Reshaping a nanobody against an HMA domain protein

The surface this nanobody covers is made of a helix, a neighbouring strand and the loops that follow them, with hydrophobic side chains lying among polar ones. It belongs to an HMA domain-containing protein from a Dehalococcoidia bacterium, and the sequence used here may be a single domain of that protein. Every structure and effect on binding below is computed, so each is a plausible estimate and none is a measurement.

The target sequence: MTMQLVERADTVRVTAGPFRTFSQIAEFQTTVARLQGVSSARIQSAQRGVLVLDVDYDGLVPLHVRLRELRDARWTQVQAAEDAVEIAVA

The starting nanobody: QVQLQESGGGLVQAGGSLRLSCTVSGRTSSNGFLGWFRQAAGKGREFVAAMLTSSDSTYHTDSVKGRFTISKDSAKNTMYLQMNSLKPEDTAVYYCAHIPLPTGRGEPGPSINWGQGTQVTVSS

Backbone model:
Amino acid sequence: MTMQLVERADTVRVTAGPFRTFSQIAEFQTTVARLQGVSSARIQSAQRGVLVLDVDYDGLVPLHVRLRELRDARWTQVQAAEDAVEIAVA
Amino acid sequence: QVQLQESGGGLVQAGGSLRLSCTVSGRTSSNGFLGWFRQAAGKGREFVAAMLTSSDSTYHTDSVKGRFTISKDSAKNTMYLQMNSLKPEDTAVYYCAHIPLPTGRGEPGPSINWGQGTQVTVSS
């Protein structure tokens, strides 16, 4: 009898911004890359202070919930759809 | 290890142009930035422009937007900063930098690999 393991990794597009400084962009990306359940956080764009990440995530809690739990006074809203998360930064 | 060498600095009149080059050797991270910083006398280093190592996506600080353009030639392993409409306040030592970012958990936080710098002096 062969047990088959099913591996799933959902890619969630996270769009966050606008950030005012390059350091804020780097800090946010690093924070996401270190969240439990994140296996990859790849930068797709950083134009005009708006960061776009592709995040491979297999955690049990939806990614947008994890992002809301980051208590950072800078984001004013976290919205989620199917495989996309949008974060407005004040 | 990555090594960065800047060239192309010098003395130029206000309104003039210079192109800085940064030759990159060694391994760069696919998840990170190559960029330019500058340091005026008596000040800390400030961000000027960056581009993703894996694409043409770029970011420029507001004070240089429209005047400076970052670019790269991957065949020559060289990054450029085209500086137009130079002003005396652009006078600084310009540094090329590589900023690797962690892909996932367990990787070290970001660090910056610096070149040795090239002087740009803009006279009025």

Residues are numbered sequentially along each chain, with no antibody numbering scheme. In the starting model, the binder's Phe33, Phe47, Ala50, Tyr59 and Ile99 gather around the target's Phe22. The binder's CDR1 meets the strand, while CDR3 reaches across both strand and helix. At each step, a script makes one or more substitutions in the running best, and the variant is compared with that design.

Does Pro108Asn make the binder less effective? No, it is predicted to be about equally effective. This CDR3 position only grazes the target's Arg34, whether it holds proline or asparagine. The new amide finds no hydrogen bond partner on the target, and the starting design remains the running best.

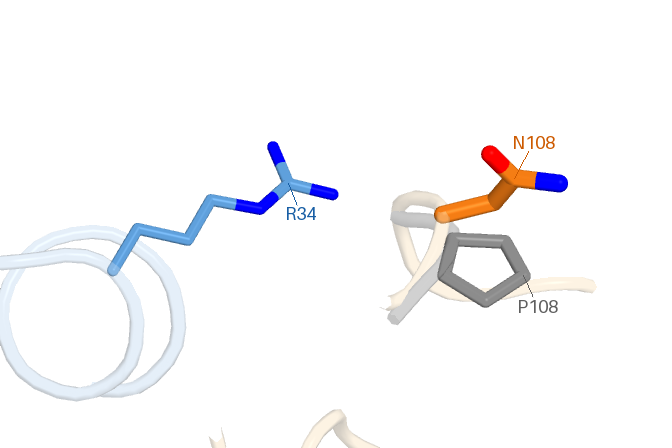
Pro108Asn beside the target's Arg34, with the old side chain in gray, the new one in orange and target residues in blue. In every panel, a dashed line is a polar contact in that particular model; the text follows the consensus of the predictions, so the two can differ.

Briefly, what does Tyr59Ile/Pro102Lys do to binding? It improves it in the prediction, and both substitutions are carried forward. In CDR2, Tyr59 hydrogen bonds to the backbone of the target's Arg20 and lies against Phe22 and Gly49. Isoleucine gives up that bond but keeps Phe22 and reaches Ala46, a plausible fit for a compact, nonpolar side chain.

In CDR3, Lys102 keeps the backbone hydrogen bond that proline makes to the target's Gln29, while its contacts move along the helix from Thr30 to Ala33 and Arg34. Elsewhere, the binder's Asn31 gains contact with Arg42 and its Leu101 with Ile43, while its Glu107 loses a backbone hydrogen bond to Arg34. This step alone cannot say which substitution matters.

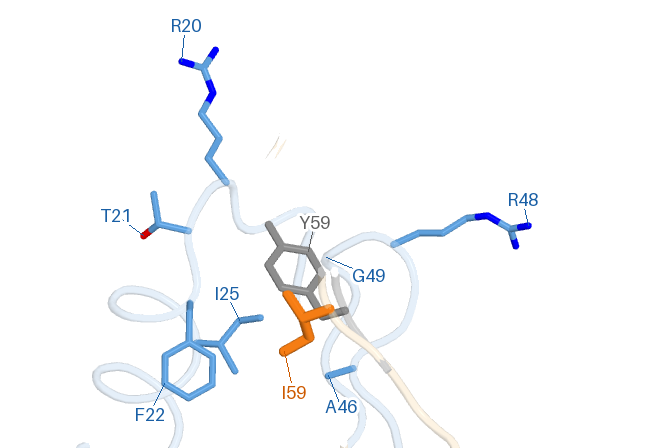
Tyr59Ile, with nearby target residues including Arg20, Phe22, Ala46 and Gly49.

Is the Gly104Asn variant going to bind worse? Yes, far worse by prediction, and it is dropped. Gly104 in CDR3 skims the target's Ala33, Val38, Ser39 and Ser40, where helix turns into strand. With asparagine there, the binder can no longer be placed reliably. The spot may have no room for a side chain, or the loop may need a backbone bend that comes easily only to glycine.

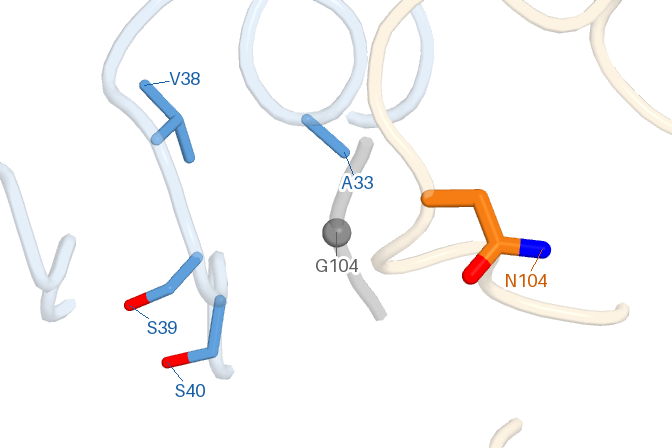
Gly104Asn near the target's Ala33, Val38, Ser39 and Ser40.

Does Thr103Phe weaken the binder? Yes, predicted binding falls sharply, so threonine stays. Thr103 rests against the target's Ser40 and forms a backbone-to-backbone hydrogen bond with Ala41, tying CDR3 to the strand. The phenylalanine variant has no dependable binding position. A large ring beside that small serine may keep the two backbones from meeting.

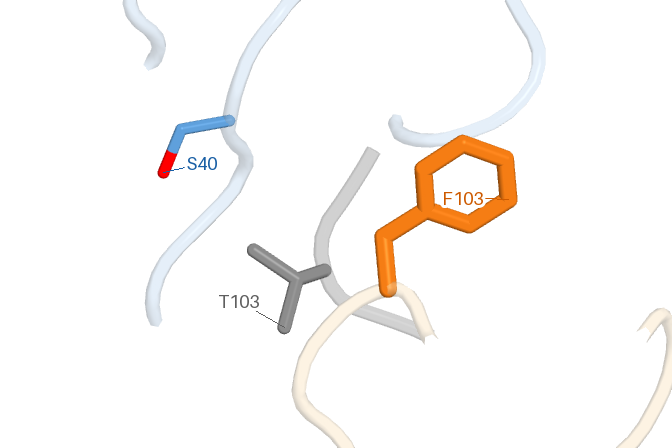
Thr103Phe beside the target's Ser40, with the variant laid onto the earlier design's pose.

How does Arg105Tyr affect binding? It is predicted to improve it, and the variant becomes the running best. Both residues at this CDR3 position make backbone hydrogen bonds to the backbone of the target's Ala33 and Val38. Tyrosine also settles against Leu35 and Gln36, in the loop after the helix. That added ring contact probably outweighs the losses elsewhere: the binder's Ser57 gives up a hydrogen bond to Ser45, and its Thr103 slips off Ser40.

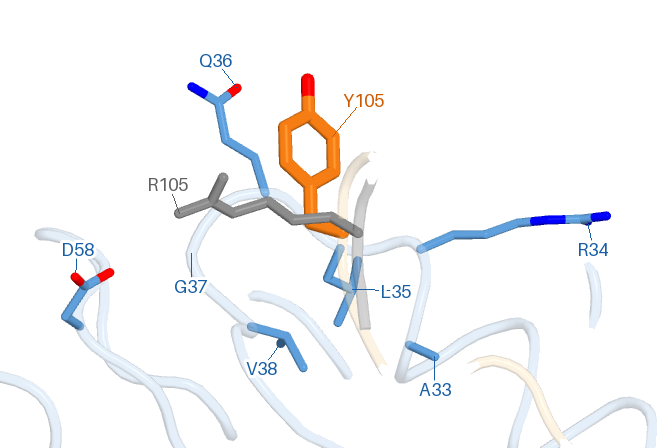
Arg105Tyr, with target residues including Ala33, Leu35, Gln36 and Val38.

Will the Pro108Ser variant bind worse? Yes, the prediction is worse, and proline is kept. Neither residue holds a steady contact with the target, and the binder's Thr103 even regains Ser40, so the contacts do not explain the loss. Nor is proline clearly required, since asparagine does about as well in the starting design.

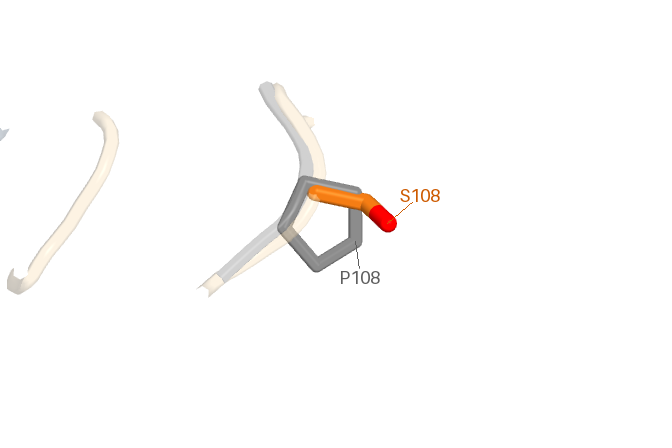
Pro108Ser, with no target residue close enough to be drawn.

Does Asn31Arg make the binder less effective? Yes, it is predicted to be much less effective, and it is discarded. Asn31 in CDR1 hydrogen bonds to the backbone of the target's Ala41 and Ile43 and leans on Arg42. A short amide suits an exposed strand edge because it can both donate and accept hydrogen bonds. Arginine is probably too long to do the same job and would bring a positive charge near Arg42, though the variant's placement is too uncertain to show this.

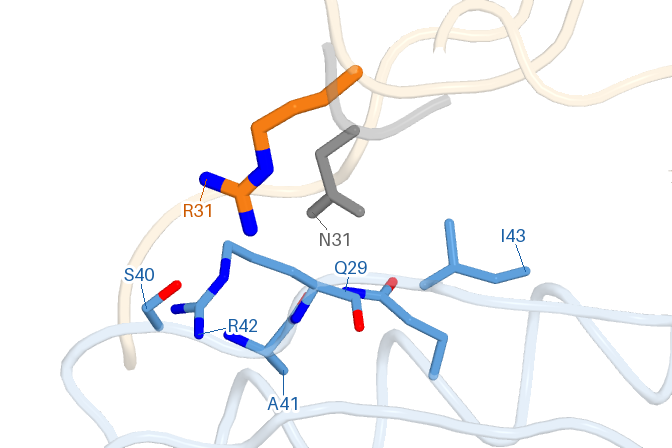
Asn31Arg near the target's Ala41, Arg42 and Ile43, with the variant laid onto the earlier design's pose.

What does Phe33Leu/Gly104Trp do to binding? It severely impairs it in the model, and neither substitution is kept. The binder's Phe33, in CDR1, lies against the target's Phe22 and Ile43, and leucine would offer them a smaller surface. Tryptophan puts a very large side chain where Gly104 skirts Ala33 and Val38 through Ser40. No trustworthy complex emerges. Since asparagine alone is so damaging at 104, tryptophan could account for the result, leaving the effect of Leu33 unknown.

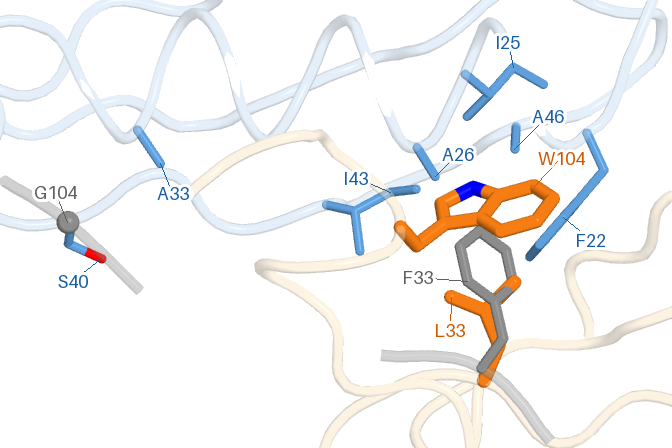
Phe33Leu/Gly104Trp near the target's Phe22, Ala33, Ser40 and Ile43, with the variant laid onto the earlier design's pose.

Is the Lys102Pro/Tyr105Arg variant going to bind worse? No, it is expected to bind about equally, and the running best keeps Lys102 and Tyr105. Pro102 holds the backbone bond to the target's Gln29 and trades Ala33 and Arg34 for Thr30. Arg105 keeps the backbone bond to Ala33, loses the one to Val38, and touches Arg34 and Leu35 but not Gln36. The binder's Thr103 picks up Ser40 and its Pro110 picks up Thr30, while its Asn31 loses Arg42.

This variant is simply the starting design with Ile59. That it matches the running best suggests that isoleucine supplies much of the progress so far, and that the value of Tyr105 depends on its neighbours.

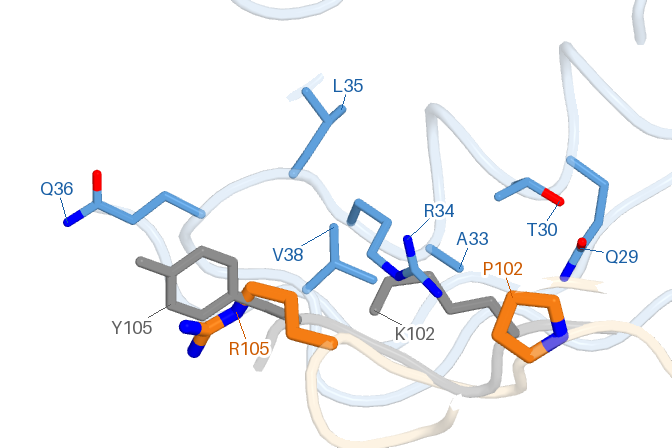
Lys102Pro/Tyr105Arg along the target's Gln29, Thr30 and Ala33 through Gln36.

Does Ser55Gly weaken the binder? No, it is predicted to strengthen it, and glycine is carried forward. Ser55 in CDR2 just brushes the target's Gln44, and glycine makes no lasting contact at all. The gain appears nearby, where the binder's Ser57 now rests against Ala46. Glycine may let the CDR2 turn relax into a closer fit.

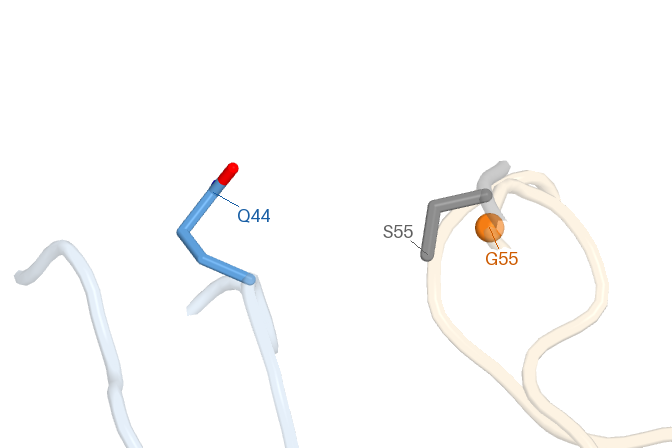
Ser55Gly near the target's Gln44.

Briefly, how does Ser30Asp/Glu107Asp/Ser111Thr affect binding? It has no clear predicted effect, so the running best is unchanged. Position 30 in CDR1 and positions 107 and 111 in CDR3 make no steady target contact before or after. Even the added negative charge at 30 finds no lasting partner, although the target's Arg42 touches the binder residue next door.

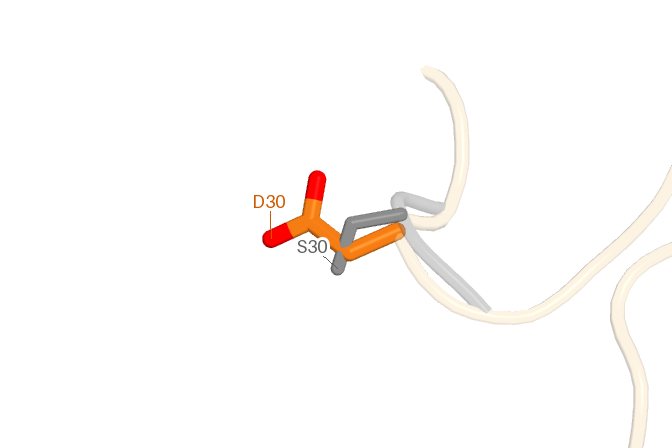
Ser30Asp, with no target residue close enough to be drawn.

Will the Ile112Thr variant bind worse? Yes, the computed loss is large, and isoleucine stays. Ile112, near the end of CDR3, has no steady contact with the target, yet with threonine the complex becomes uncertain. Interface contacts cannot explain this. One possibility is that the hydrophobic side chain supports the long loop from within the nanobody, a job that a smaller, polar residue does poorly.

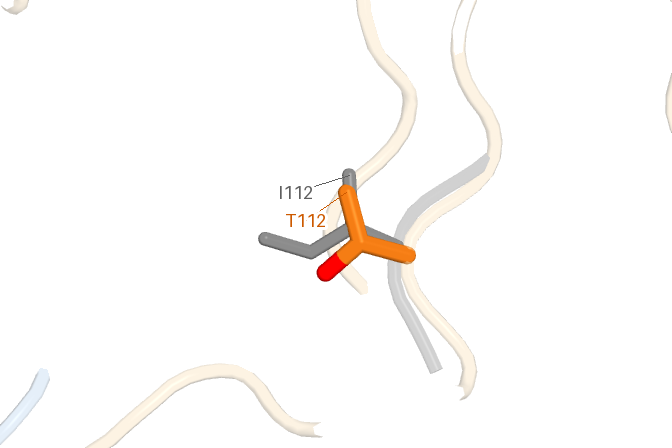
Ile112Thr, with the variant laid onto the earlier design's pose and no target residue close enough to be drawn.

Does Asn31Tyr make the binder less effective? Yes, much less in the prediction, and it is set aside. Tyrosine removes the amide that bonds to the backbone of the target's Ala41 and Ile43, and the binder again finds no convincing position. With a charged and an aromatic replacement both faring badly, the likely requirement is asparagine's short reach and hydrogen bond geometry.

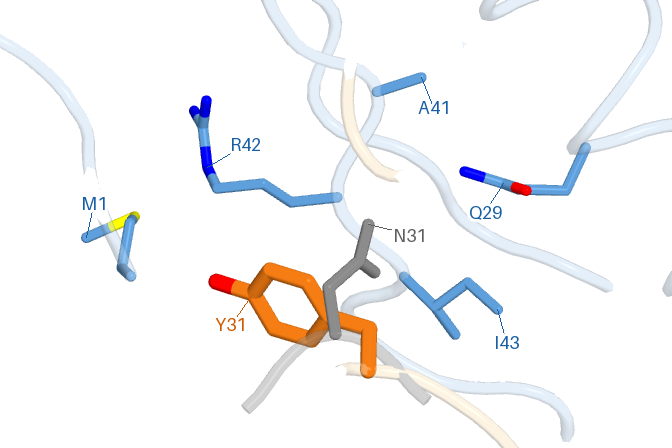
Asn31Tyr, with nearby target residues including Ala41, Arg42 and Ile43.

What does Thr28Ile/Pro100Ser/Gly106Tyr do to binding? It is predicted to improve it, and all three substitutions join the running best. Position 28 in CDR1 and positions 100 and 106 in CDR3 have no steady target contact in either design. However, the binder's Ser30 gains a hydrogen bond to the target's Arg42, and its Pro110 comes to rest on Thr30. The loops may be settling differently, but no single substitution can take the credit.

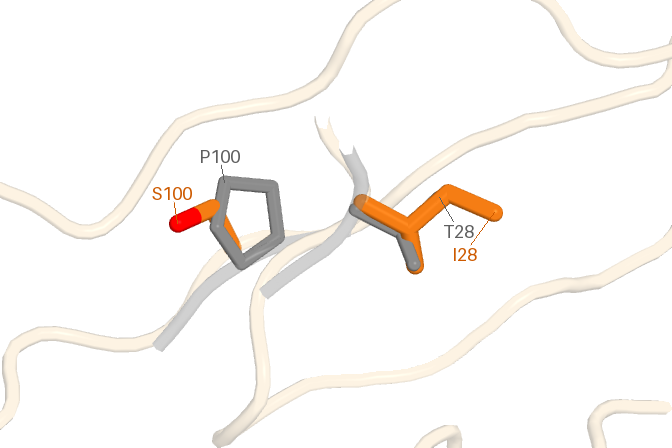
Thr28Ile and Pro100Ser, with no target residue close enough to be drawn.

Is the Thr58Ser/Ile59Tyr/Lys102Pro variant going to bind worse? Yes, it is modelled as far worse, and none of it is kept. In CDR2, Ser58 grazes the target's Ala46 and Gln47, where threonine grazes only Ala46. Tyr59 recovers its bond to the Arg20 backbone and its contact with Gly49, and keeps Phe22 but leaves Ala46. Pro102 retains the contacts of lysine and adds Thr30.

The binder's Tyr105 and Glu107 gain contact with Arg34, but its Ser30 and Asn31 lose their hold on Arg42, and its Ser57 loses a hydrogen bond to the Ala46 backbone. Since Pro102 is tolerated earlier alongside Ile59 and Arg105, suspicion falls on the CDR2 changes, particularly Tyr59, although this step does not isolate it.

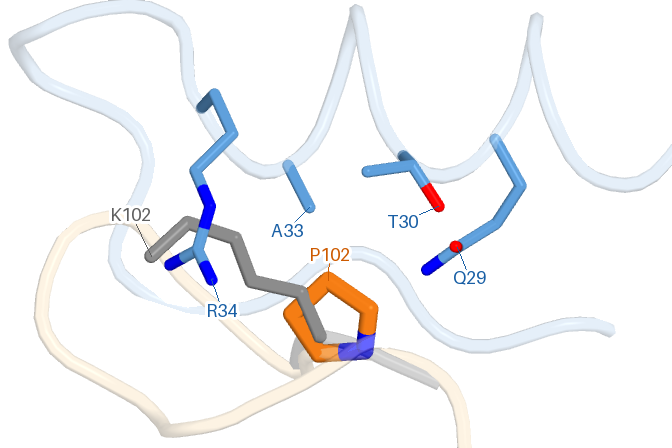
Lys102Pro beside the target's Gln29, Thr30, Ala33 and Arg34.

Does Leu101Arg weaken the binder? Yes, predicted binding drops steeply, and leucine is retained. Leu101 in CDR3 sits between the target's Gln29 on the helix and Ile43 on the strand. With arginine, no reliable arrangement of the two proteins is found. A long, charged side chain is probably a poor substitute in this partly hydrophobic groove.

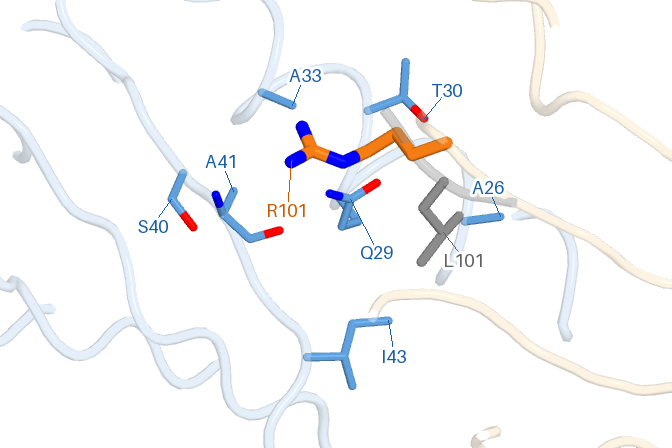
Leu101Arg among target residues including Gln29, Ala41 and Ile43, with the variant laid onto the earlier design's pose.

The best design overall carries Thr28Ile/Ser55Gly/Tyr59Ile/Pro100Ser/Pro102Lys/Arg105Tyr/Gly106Tyr. It is predicted to bind far better than the starting nanobody, and its modelled interface is a confident one.

Its sequence: QVQLQESGGGLVQAGGSLRLSCTVSGRISSNGFLGWFRQAAGKGREFVAAMLTSGDSTIHTDSVKGRFTISKDSAKNTMYLQMNSLKPEDTAVYYCAHISLKTGYYEPGPSINWGQGTQVTVSS

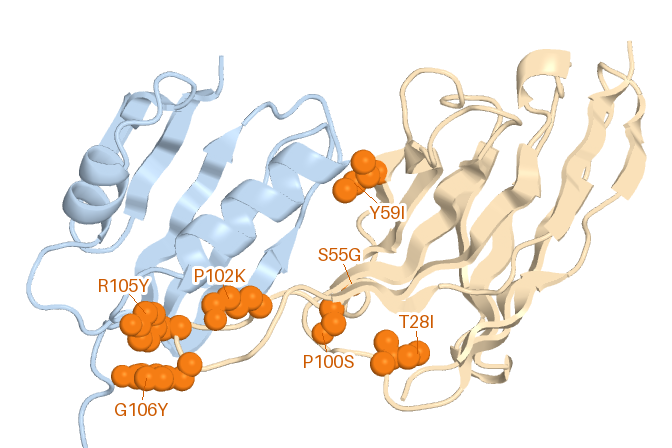
The whole final complex, with the target in pale blue, the binder in pale orange and the side chains that differ from the start as orange spheres.

The predictions favor a nonpolar cradle for the target's Phe22, built from the binder's Phe33, Phe47, Ala50, Ile59 and Ile99. Of these, position 59 has the clearest evidence, with isoleucine preferred to tyrosine. The target's Ile43 is covered by the binder's Phe33, Leu52 and Leu101, and position 101 appears to want a hydrophobic side chain.

Along the target's strand, the predictions favor small residues that reach its backbone: asparagine at binder position 31 and threonine at 103, with glycine beside it at 104. Ser30 and Ser57 add hydrogen bonds at either side, and glycine suits the CDR2 turn at 55. Near the end of the helix, positions 102 and 105 bind through their own backbones and allow more choice, with lysine and tyrosine doing about as well as proline and arginine. The changes to avoid, by these predictions, are bulk at 31, 103 or 104, arginine at 101, serine at 108 and threonine at 112, even though those last two positions make no steady contact with the target.